# Reshaping a minibinder against a MarR family regulator

A leucine on a helix, with glutamates close by, marks the middle of the binding site on our target, a MarR family DNA-binding transcriptional regulator from Eubacteriales. We approach it with a 64-residue minibinder. Every structure and binding outcome here is a computed prediction, with no affinity measurement behind it.

Target sequence: MKQFLIKQIFATVFSLNNKIQEESNKLSGKITLRQFMLMLAVEHIPSGERSYNMLAKKLGTTKQNAKQLVESLQRKQYVCIEPHATDKRAVNISLTPAGLQAALEFAEASDGFLNRAAEKFTTEELEQLWALLKRFYAFDGIEMDGFDNHEEETE

Starting binder: MREVLDEMAGPESLSDERREEPGVRIIRYLLAVLWGGLPNPDPAEVARARRLLRRYLEYEAARQ

Computed backbone of the complex, before any changes:
Amino acid sequence: MKQFLIKQIFATVFSLNNKIQEESNKLSGKITLRQFMLMLAVEHIPSGERSYNMLAKKLGTTKQNAKQLVESLQRKQYVCIEPHATDKRAVNISLTPAGLQAALEFAEASDGFLNRAAEKFTTEELEQLWALLKRFYAFDGIEMDGFDNHEEETE
Amino acid sequence: MREVLDEMAGPESLSDERREEPGVRIIRYLLAVLWGGLPNPDPAEVARARRLLRRYLEYEAARQ
């Protein structure tokens, strides 16, 4: 039973991710879900610490994938890439005003979809689901960083 | 954020630099509200921020 359930959950996460991406990519026309999530990661990492490594860690992906996403957004003029002030091998990534506006547009367009999805659950169920998903994410000992940090640079 | 909103609502005309800075700060605030960076936001502050941002963007669109 336990081995059957974990395989079902594994397959469900795969299908759910694909379904969410397909629905979300219809929301803006300007950016994809993956591009939006990278932009959100930038805003949730303290200024001066927004390197490719930190973005990859935040998104649970590879440095190479994070770099490709950043470069795609740079080509759209939604991000700015600058040398790090004290380490020339590092970069600091920030959103341009146009990028911030595109991200907000996506966030507003997604709000209706997310609210409808949330109506299927109680708050307690959502808290439990989030905690269990974080536990699954940490199967290799690396904790999920989350997107609930707003204290440092947004103040 | 209240102070930024009060500044934008004031009767004085905004300079180009001042309009862009307060508008950007409101965008970051609303993004934090919508995507989990700011739990339990004041609904009145959010509603005011949305109204002021709409006015700001309409003003910017009229200027090109």
């Amino acid at each position: 039973m336990k081995q059957f359930l974990i395989k079902q959950i594994f397959a469900t996460v795969f299908s759910l991710n694909n379904k969410i991406q397909e629905e979300s990519n219809k929301l803006s026309g300007k950016i994809t879900l993956r591009q939006f999530m990278l932009m959100l990661a930038v805003e949730h990492i303290p200024s001066g610490e927004r390197s490719y490594n930190m973005l990859a860690k935040k998104l649970g992906t590879t440095k190479q994938n994070a770099k490709q996403l950043v470069e795609s957004l740079q080509r759209k003029q939604y991000v700015c890439i600058e040398p790090h002030a004290t380490d020339k091998r590092a970069v600091n990534i920030s959103l341009t005003p146009a990028g911030l506006q595109a991200a907000l547009e996506f966030a507003e367009a997604s709000d209706g979809f997310l609210n409808r999805a949330a109506e299927k659950f109680t708050t307690e169920e959502l808290e439990q689901l989030w905690a269990l998903l974080k536990r699954f994410y940490a199967f290799d000992g690396i904790e999920m960083d989350g997107f609930d940090n707003h204290e440092e640079e947004t103040e | 954020m209240r102070e930024v909103l009060d500044e934008m609502a004031g009767p004085e005309s905004l300079s180009d630099e001042r309009r862009e800075e307060p508008g950007v700060r409101i965008i970051r605030y609303l993004l934090a509200v919508l995507w989990g960076g700011l739990p339990n936001p004041d609904p009145a502050e959010v509603a005011r921020a949305r109204r002021l941002l709409r006015r700001y963007l309409e003003y910017e669109a009229a200027r090109q």

The binder's third helix supplies most of the starting interface. Its I27 and L30 meet that leucine, target L104, while its W35 lies against target F36, M37 and L40, among others. Binder R28 and R50 form salt bridges with target E43 and E108, respectively.

Each variant is built on the running best and compared with it. Substitutions are always in the binder, and target residues are labelled as such.

## I to V at position 27, L to V at position 30

The predicted consequence of this pair for complex formation is a large loss. In the starting helix, I27 rests against target L100, Q101 and L104, and L30 also covers target L104. The variant cannot be placed reliably on the target. Valine is still hydrophobic but is one carbon smaller, so it may leave this patch poorly covered.

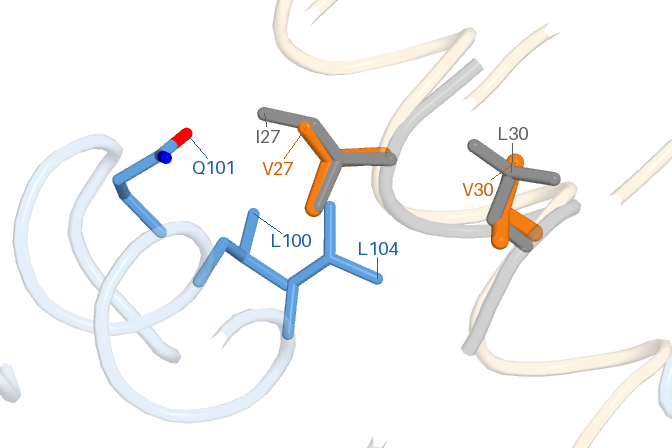
I to V at position 27 and L to V at position 30 beside target L100, Q101 and L104, with old side chains gray, new ones orange and target residues blue. Throughout, dashed lines are the polar contacts of just the one model drawn; the description keeps to bonds found in a majority of the models.

## R to N at position 28, R to Y at position 50

Binding is evaluated for these substitutions, which are predicted to hurt it. The arginines, on the third and fourth helices, pair with target E43 and E108. Neutral replacements cannot form those salt bridges, which may explain why no dependable complex emerges. The starting design remains the running best.

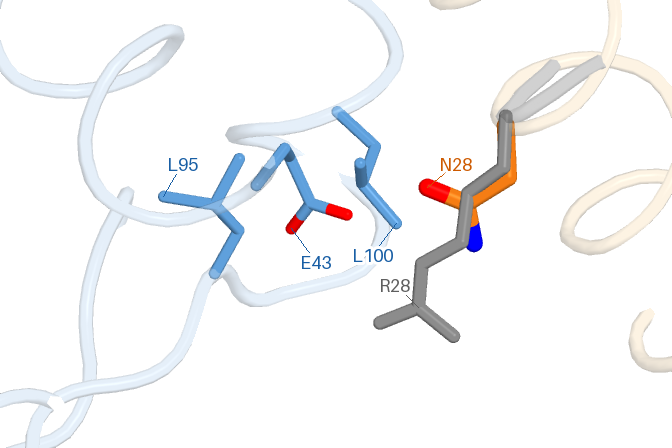
R to N at position 28, with target E43, L95 and L100.

## V to S at position 24, L to Q at position 34, G to S at position 37

Let's talk about this trio. It helps predicted binding and becomes the running best. Q34 keeps the leucine's packing against target A107 and E108 and adds a hydrogen bond to target D111. In the following loop, G37's backbone hydrogen bond to target H150 gives way to S37 bonding with and resting against target H44.

Meanwhile, S24 only grazes target P97, where valine packs, and W35 loses contact with target A107 and L114. The new polar partnerships plausibly outweigh those losses, though no single substitution can claim the gain.

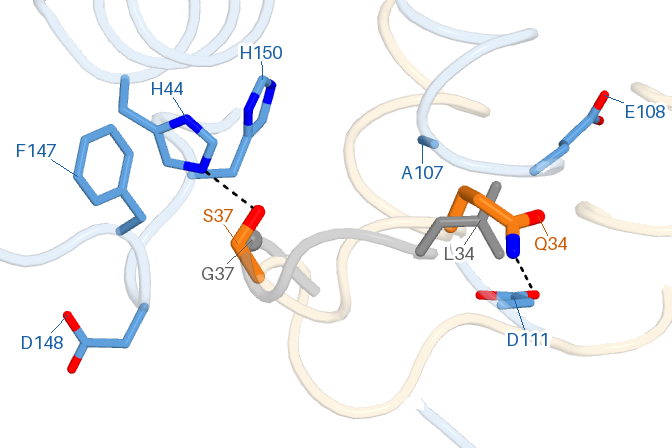
L to Q at position 34 and G to S at position 37, with target H44, A107, E108, D111 and H150.

## Y to F at position 29, Q to E at position 34

Assessed with this pair, the binder is predicted to underperform the running best. Position 29 has no lasting target contact with either ring. E34 still lies against target A107 and E108, but brings a negative charge close to target E108 and D111. Since glutamate and glutamine are nearly the same shape, repulsion is the likely cause.

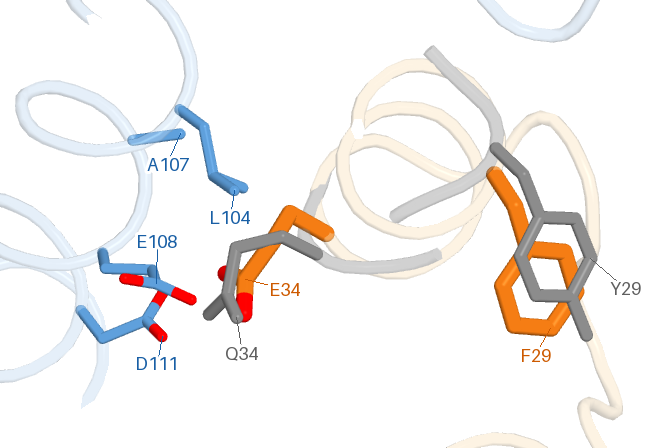
Q to E at position 34 and Y to F at position 29, with target L104, A107, E108 and D111.

## R to E at position 25, R to S at position 28, L to Y at position 53

Against the running best, this variant is computed to be better, and all three substitutions carry forward. S28 replaces the salt bridge to target E43 with a hydrogen bond and stays against target L100. On the fourth helix, L53 only brushes target L104, whereas the larger Y53 lies against both target Q101 and L104. Position 25 stays out of steady contact.

Elsewhere, Q34 gains contact with target L104, and R50 loses its salt bridge to target E108. Broader packing may compensate for the lost charge pairs.

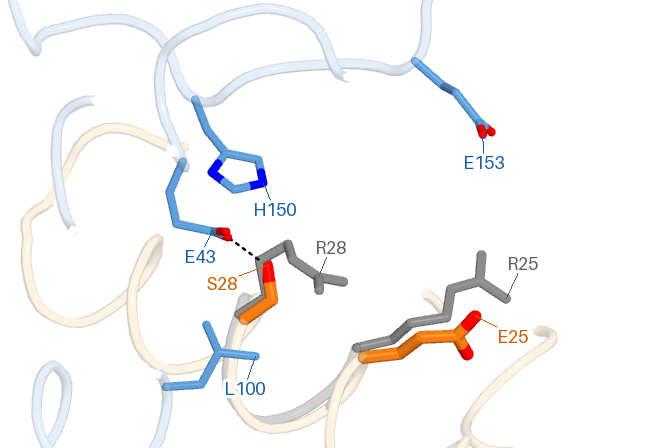
R to S at position 28 and R to E at position 25, with target E43, L100, H150 and E153.

## S to F at position 24, S to Y at position 28, Q to M at position 34

As for this variant, it is expected to bind far more loosely, and it has no convincing docked arrangement. Methionine cannot reproduce Q34's hydrogen bond to target D111. Two aromatic rings also replace small serines near target P97, L100 and E43, where they may crowd the interface.

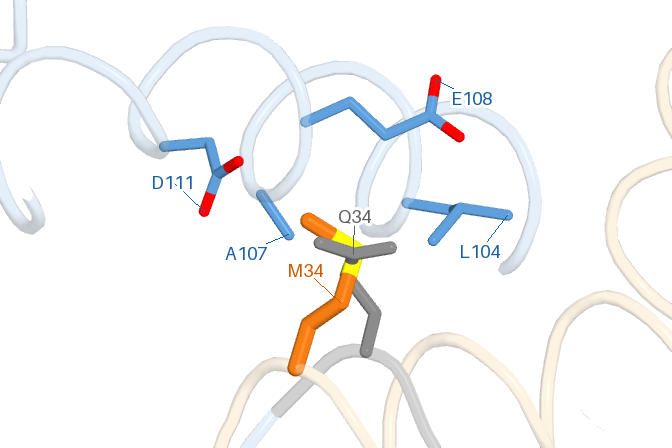
Q to M at position 34, with target L104, A107, E108 and D111.

## S to Q at position 28, Q to L at position 34, S to E at position 37

For complex formation, the modelled consequence is a large loss. In the running best, S37 hydrogen-bonds to target H44, nestles against target D148 and N149, and shares a backbone hydrogen bond with target H150. Glutamate there might be repelled by the aspartate. Leucine also forfeits the bond to target D111, and Q28 may be too long beside target E43. The variant's own contacts are unresolved.

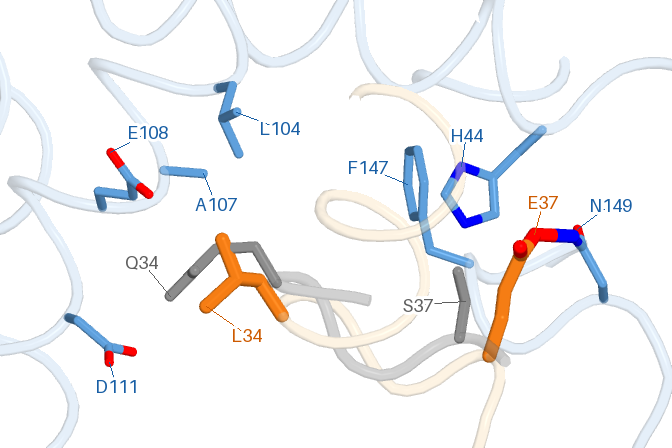
S to E at position 37 and Q to L at position 34, with target H44, E108, D111 and N149.

## I to R at position 27, L to R at position 38

When binding is evaluated, these arginines are predicted to hurt it badly, leaving no trustworthy placement. I27 sits against target L100 and L104, and loop residue L38 against target H150. Burying a charge between two leucines is probably costly, although the loop substitution may contribute too.

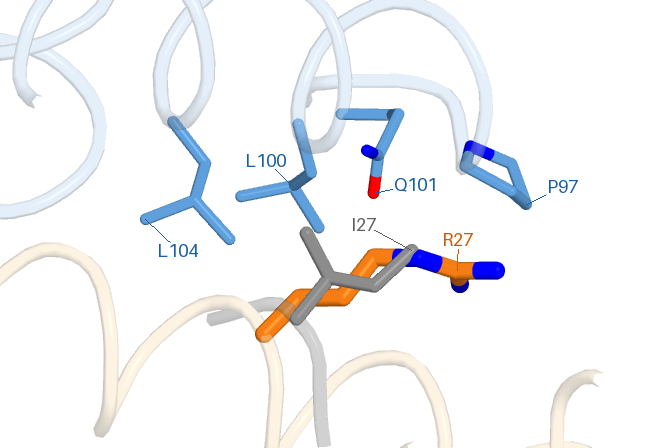
I to R at position 27, with target P97, L100, Q101 and L104.

## S to G at position 37, Y to A at position 53

Let's turn to this pair. It greatly hurts predicted binding, and the binder's position becomes uncertain. Glycine removes the hydroxyl available to target H44 and makes the loop more flexible, while alanine removes the ring covering target Q101 and L104. Two separate parts of the interface probably weaken together.

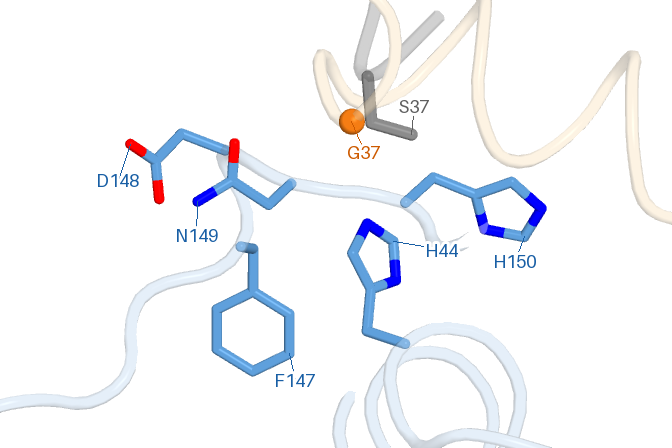
S to G at position 37, with target H44, D148, N149 and H150.

## S to Y at position 28, A to Q at position 32

On computed assessment, this binder falls far short of the running best. S28 bonds to target E43 beside target L100, and A32, one helical turn along, touches target H150. No reliable complex forms with the larger residues, suggesting limited room along this side of the helix.

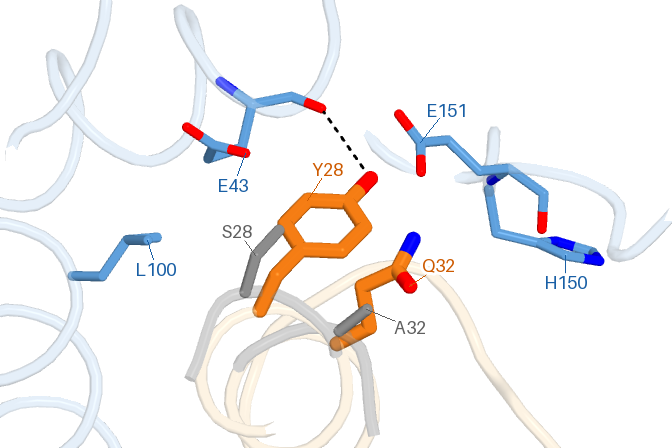
S to Y at position 28 and A to Q at position 32, with target E43, L100, H150 and E151.

## W to M at position 35, S to Q at position 37, Y to L at position 53

Relative to the running best, the prediction is far worse, with no settled binding geometry. W35 lies against target F36 and L40 and hydrogen-bonds to the backbone of target F147. Methionine offers neither the broad ring nor its NH donor. That is a plausible cause, but the contacts of S37 and Y53 are at stake as well.

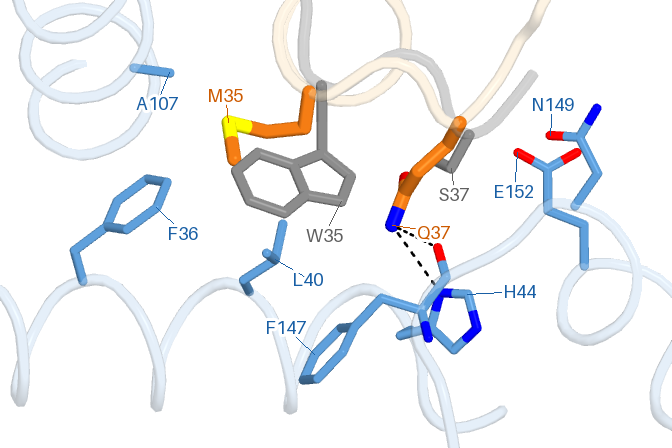
S to Q at position 37 and W to M at position 35, with target F36, L40, H44 and F147.

## S to L at position 28, S to P at position 37, Y to Q at position 56

Regarding this trio, the binder is predicted to hold the target much more loosely, and its placement is unclear. Neither leucine nor proline can replace the serine hydroxyls near target E43 and H44, and proline also constrains the loop. Y56, on the fourth helix, only skims target P97, so its replacement may matter less.

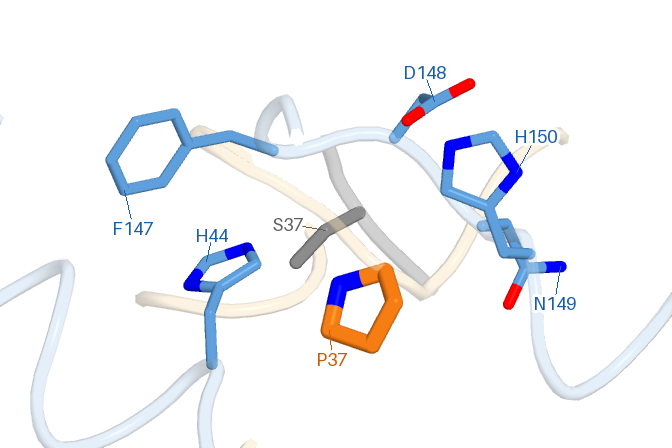
S to P at position 37, with target H44, D148, N149 and H150.

## S to V at position 24, S to G at position 37, Y to L at position 53

The expected consequence for complex formation is a large loss. These substitutions remove S37's side chain from target H44 and Y53's ring from target Q101 and L104, while enlarging position 24 near target P97. All three restore starting residues, yet no credible complex results. A residue's value seems to depend on what has changed around it.

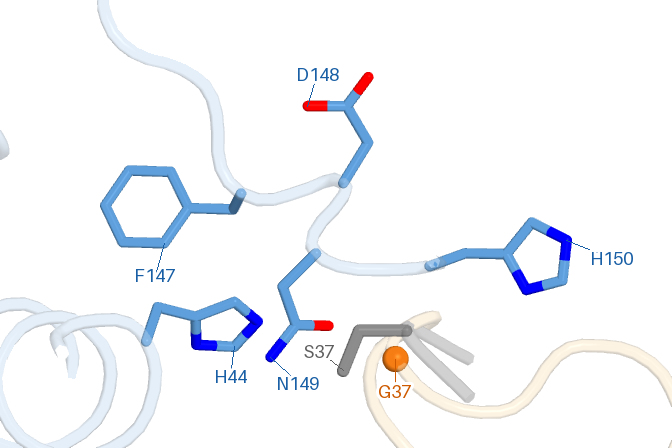
S to G at position 37, with target H44, F147, D148 and H150.

## L to M at position 31, S to Y at position 37, L to S at position 57

Evaluated for binding, this combination does severe harm in the prediction, leaving its contacts undefined. L31 fits against the small target A103, and L57 lightly touches target Q101. Methionine may fit differently and serine offers less hydrophobic surface, while tyrosine may be too bulky for S37's place beside target H44.

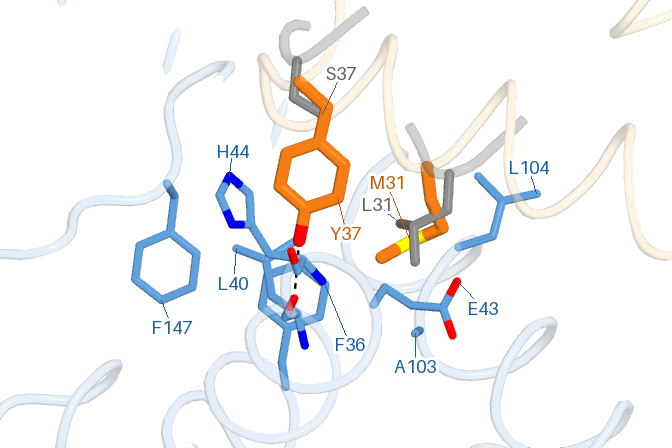
S to Y at position 37 and L to M at position 31, with target L40, H44, A103 and F147.

## S to E at position 13, L to M at position 14, Y to L at position 53

Let's consider these three. They leave predicted binding about the same, so the running best stays. Positions 13 and 14, in a loop and the second helix, make no persistent target contact before or after. L53 keeps target Q101 but loses target L104, while R50 regains its salt bridge to target E108, perhaps in compensation.

This suggests that leucine at position 53 is not the main problem in the earlier losses that include it, both of which also replace S37.

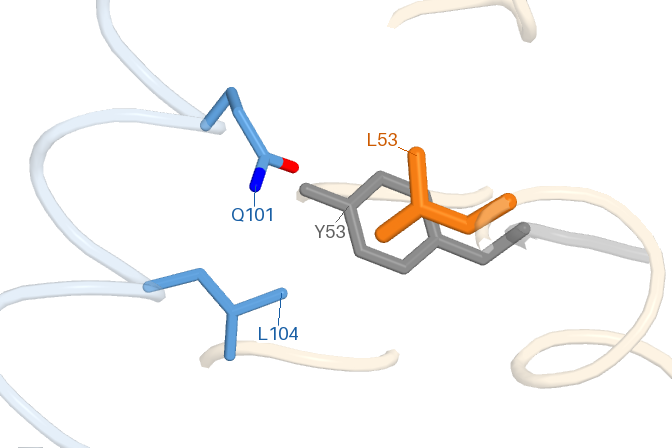
Y to L at position 53, with target Q101 and L104.

## I to L at position 27, V to P at position 33, S to G at position 37

Assessed with these substitutions, the binder is expected to trail the running best by a wide margin. It finds no well-defined seat on the target. V33 has no steady target contact, but proline there could disrupt the main binding helix. Leucine also changes the shape presented to target L100 and L104, and the serine facing target H44 is gone.

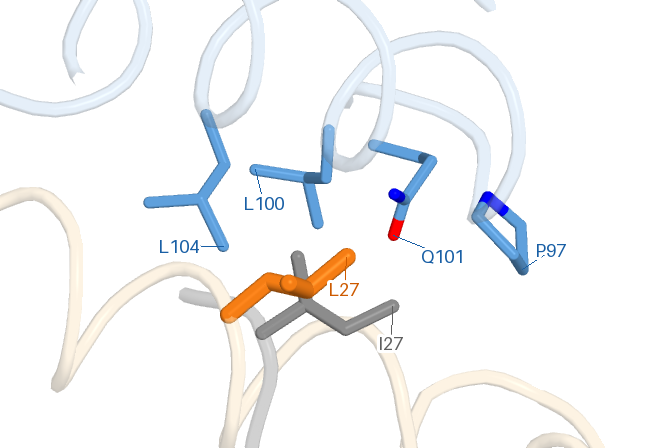
I to L at position 27, with target P97, L100, Q101 and L104.

## I to L at position 27, Q to Y at position 34, W to T at position 35

Compared with the running best, the computed result is far worse, and the bound arrangement is uncertain. Threonine is probably too small to fill W35's place against target F36 and L40. Tyrosine may not preserve Q34's bond to target D111. With those changes present, we cannot judge leucine at position 27 separately.

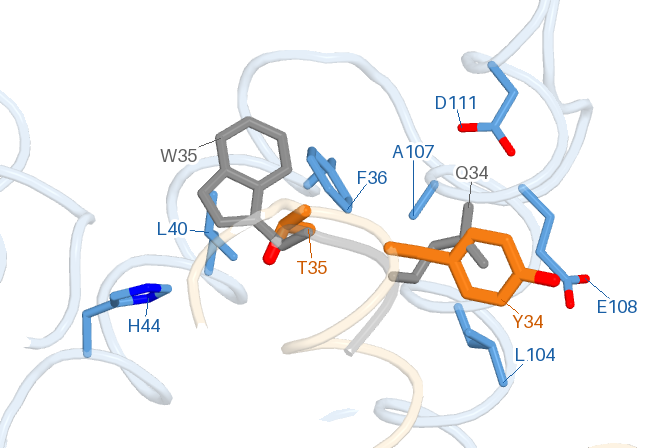
Q to Y at position 34 and W to T at position 35, with target F36, L40, E108 and D111.

## L to V at position 31, A to K at position 32

As for this pair, predicted binding is looser. V31 keeps target A103 and adds target L104. K32 trades alanine's contact with target H150 for packing against target E43 and a hydrogen bond to its backbone. However, S28 loses target L100, and W35 loses its bond to the backbone of target F147. The new contacts seem to come at the expense of more useful ones.

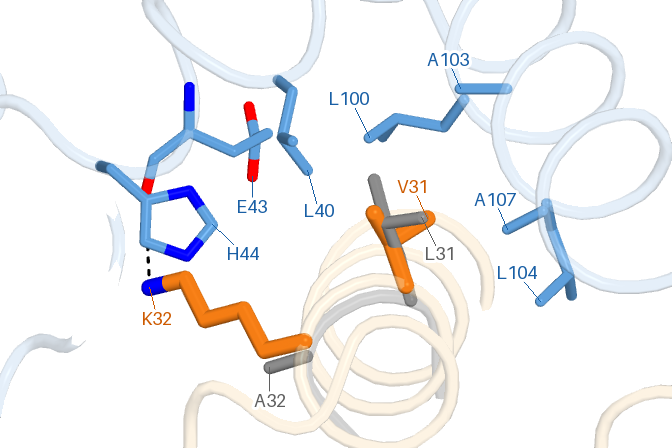
L to V at position 31 and A to K at position 32, with target E43, L100, A103 and L104.

## G to A at position 23, Y to F at position 29

The predicted consequence for complex formation is a gain, and both substitutions are kept. G23 has no steady contact, whereas A23 rests against target P97, and alanine generally stabilizes a helix better than glycine. L57 now settles against target Q101, while A32 loses target H150. F29, like the tyrosine, makes no lasting contact, so alanine is the likelier contributor, although it is never tested alone.

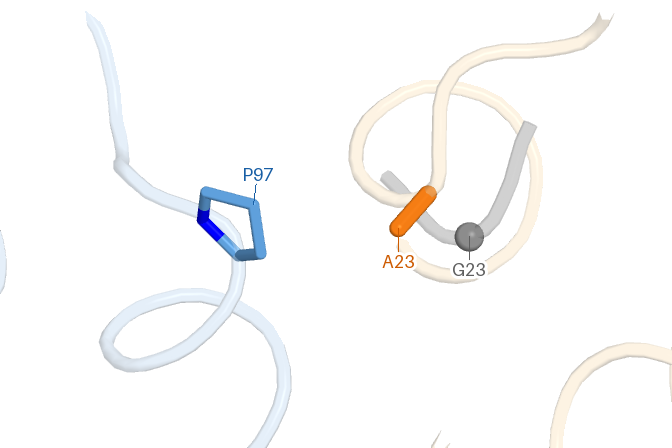
G to A at position 23, with target P97.

## What this target wants from a binder

That last variant is the overall best. It is predicted to bind far better than the starting design, with a confidently modelled interface.

Final binder: MREVLDEMAGPESLSDERREEPASEIISFLLAVQWGSLPNPDPAEVARARRLYRRYLEYEAARQ

It carries A23, S24, E25, S28, F29, Q34, S37 and Y53 in place of the starting residues.

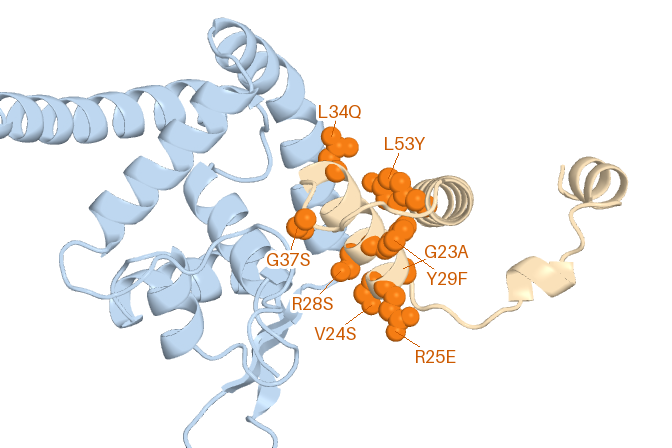
The whole final complex, with the target pale blue, the binder pale orange and side chains that differ from the start as orange spheres.

Because the substitutions come in groups, preferences at single positions are inferences. The predictions favor a hydrophobic face on the third helix: I27 and L30 around target L104, L31 against target A103, and W35 against target F36, L40 and F147. A23 extends that face to target P97. From the fourth helix, Y53, Y56 and L57 add packing along target P97, Q101 and L104, and leucine appears acceptable at position 53.

Around this core, the predictions favor neutral hydrogen-bonding side chains: serine at position 28 for target E43, glutamine at position 34 for target D111, and serine at position 37 for target H44. They disfavor variants that put a negative charge at position 34, add bulk at positions 28 or 32, replace S37, introduce proline into the binding helix, or shrink or charge the hydrophobic core.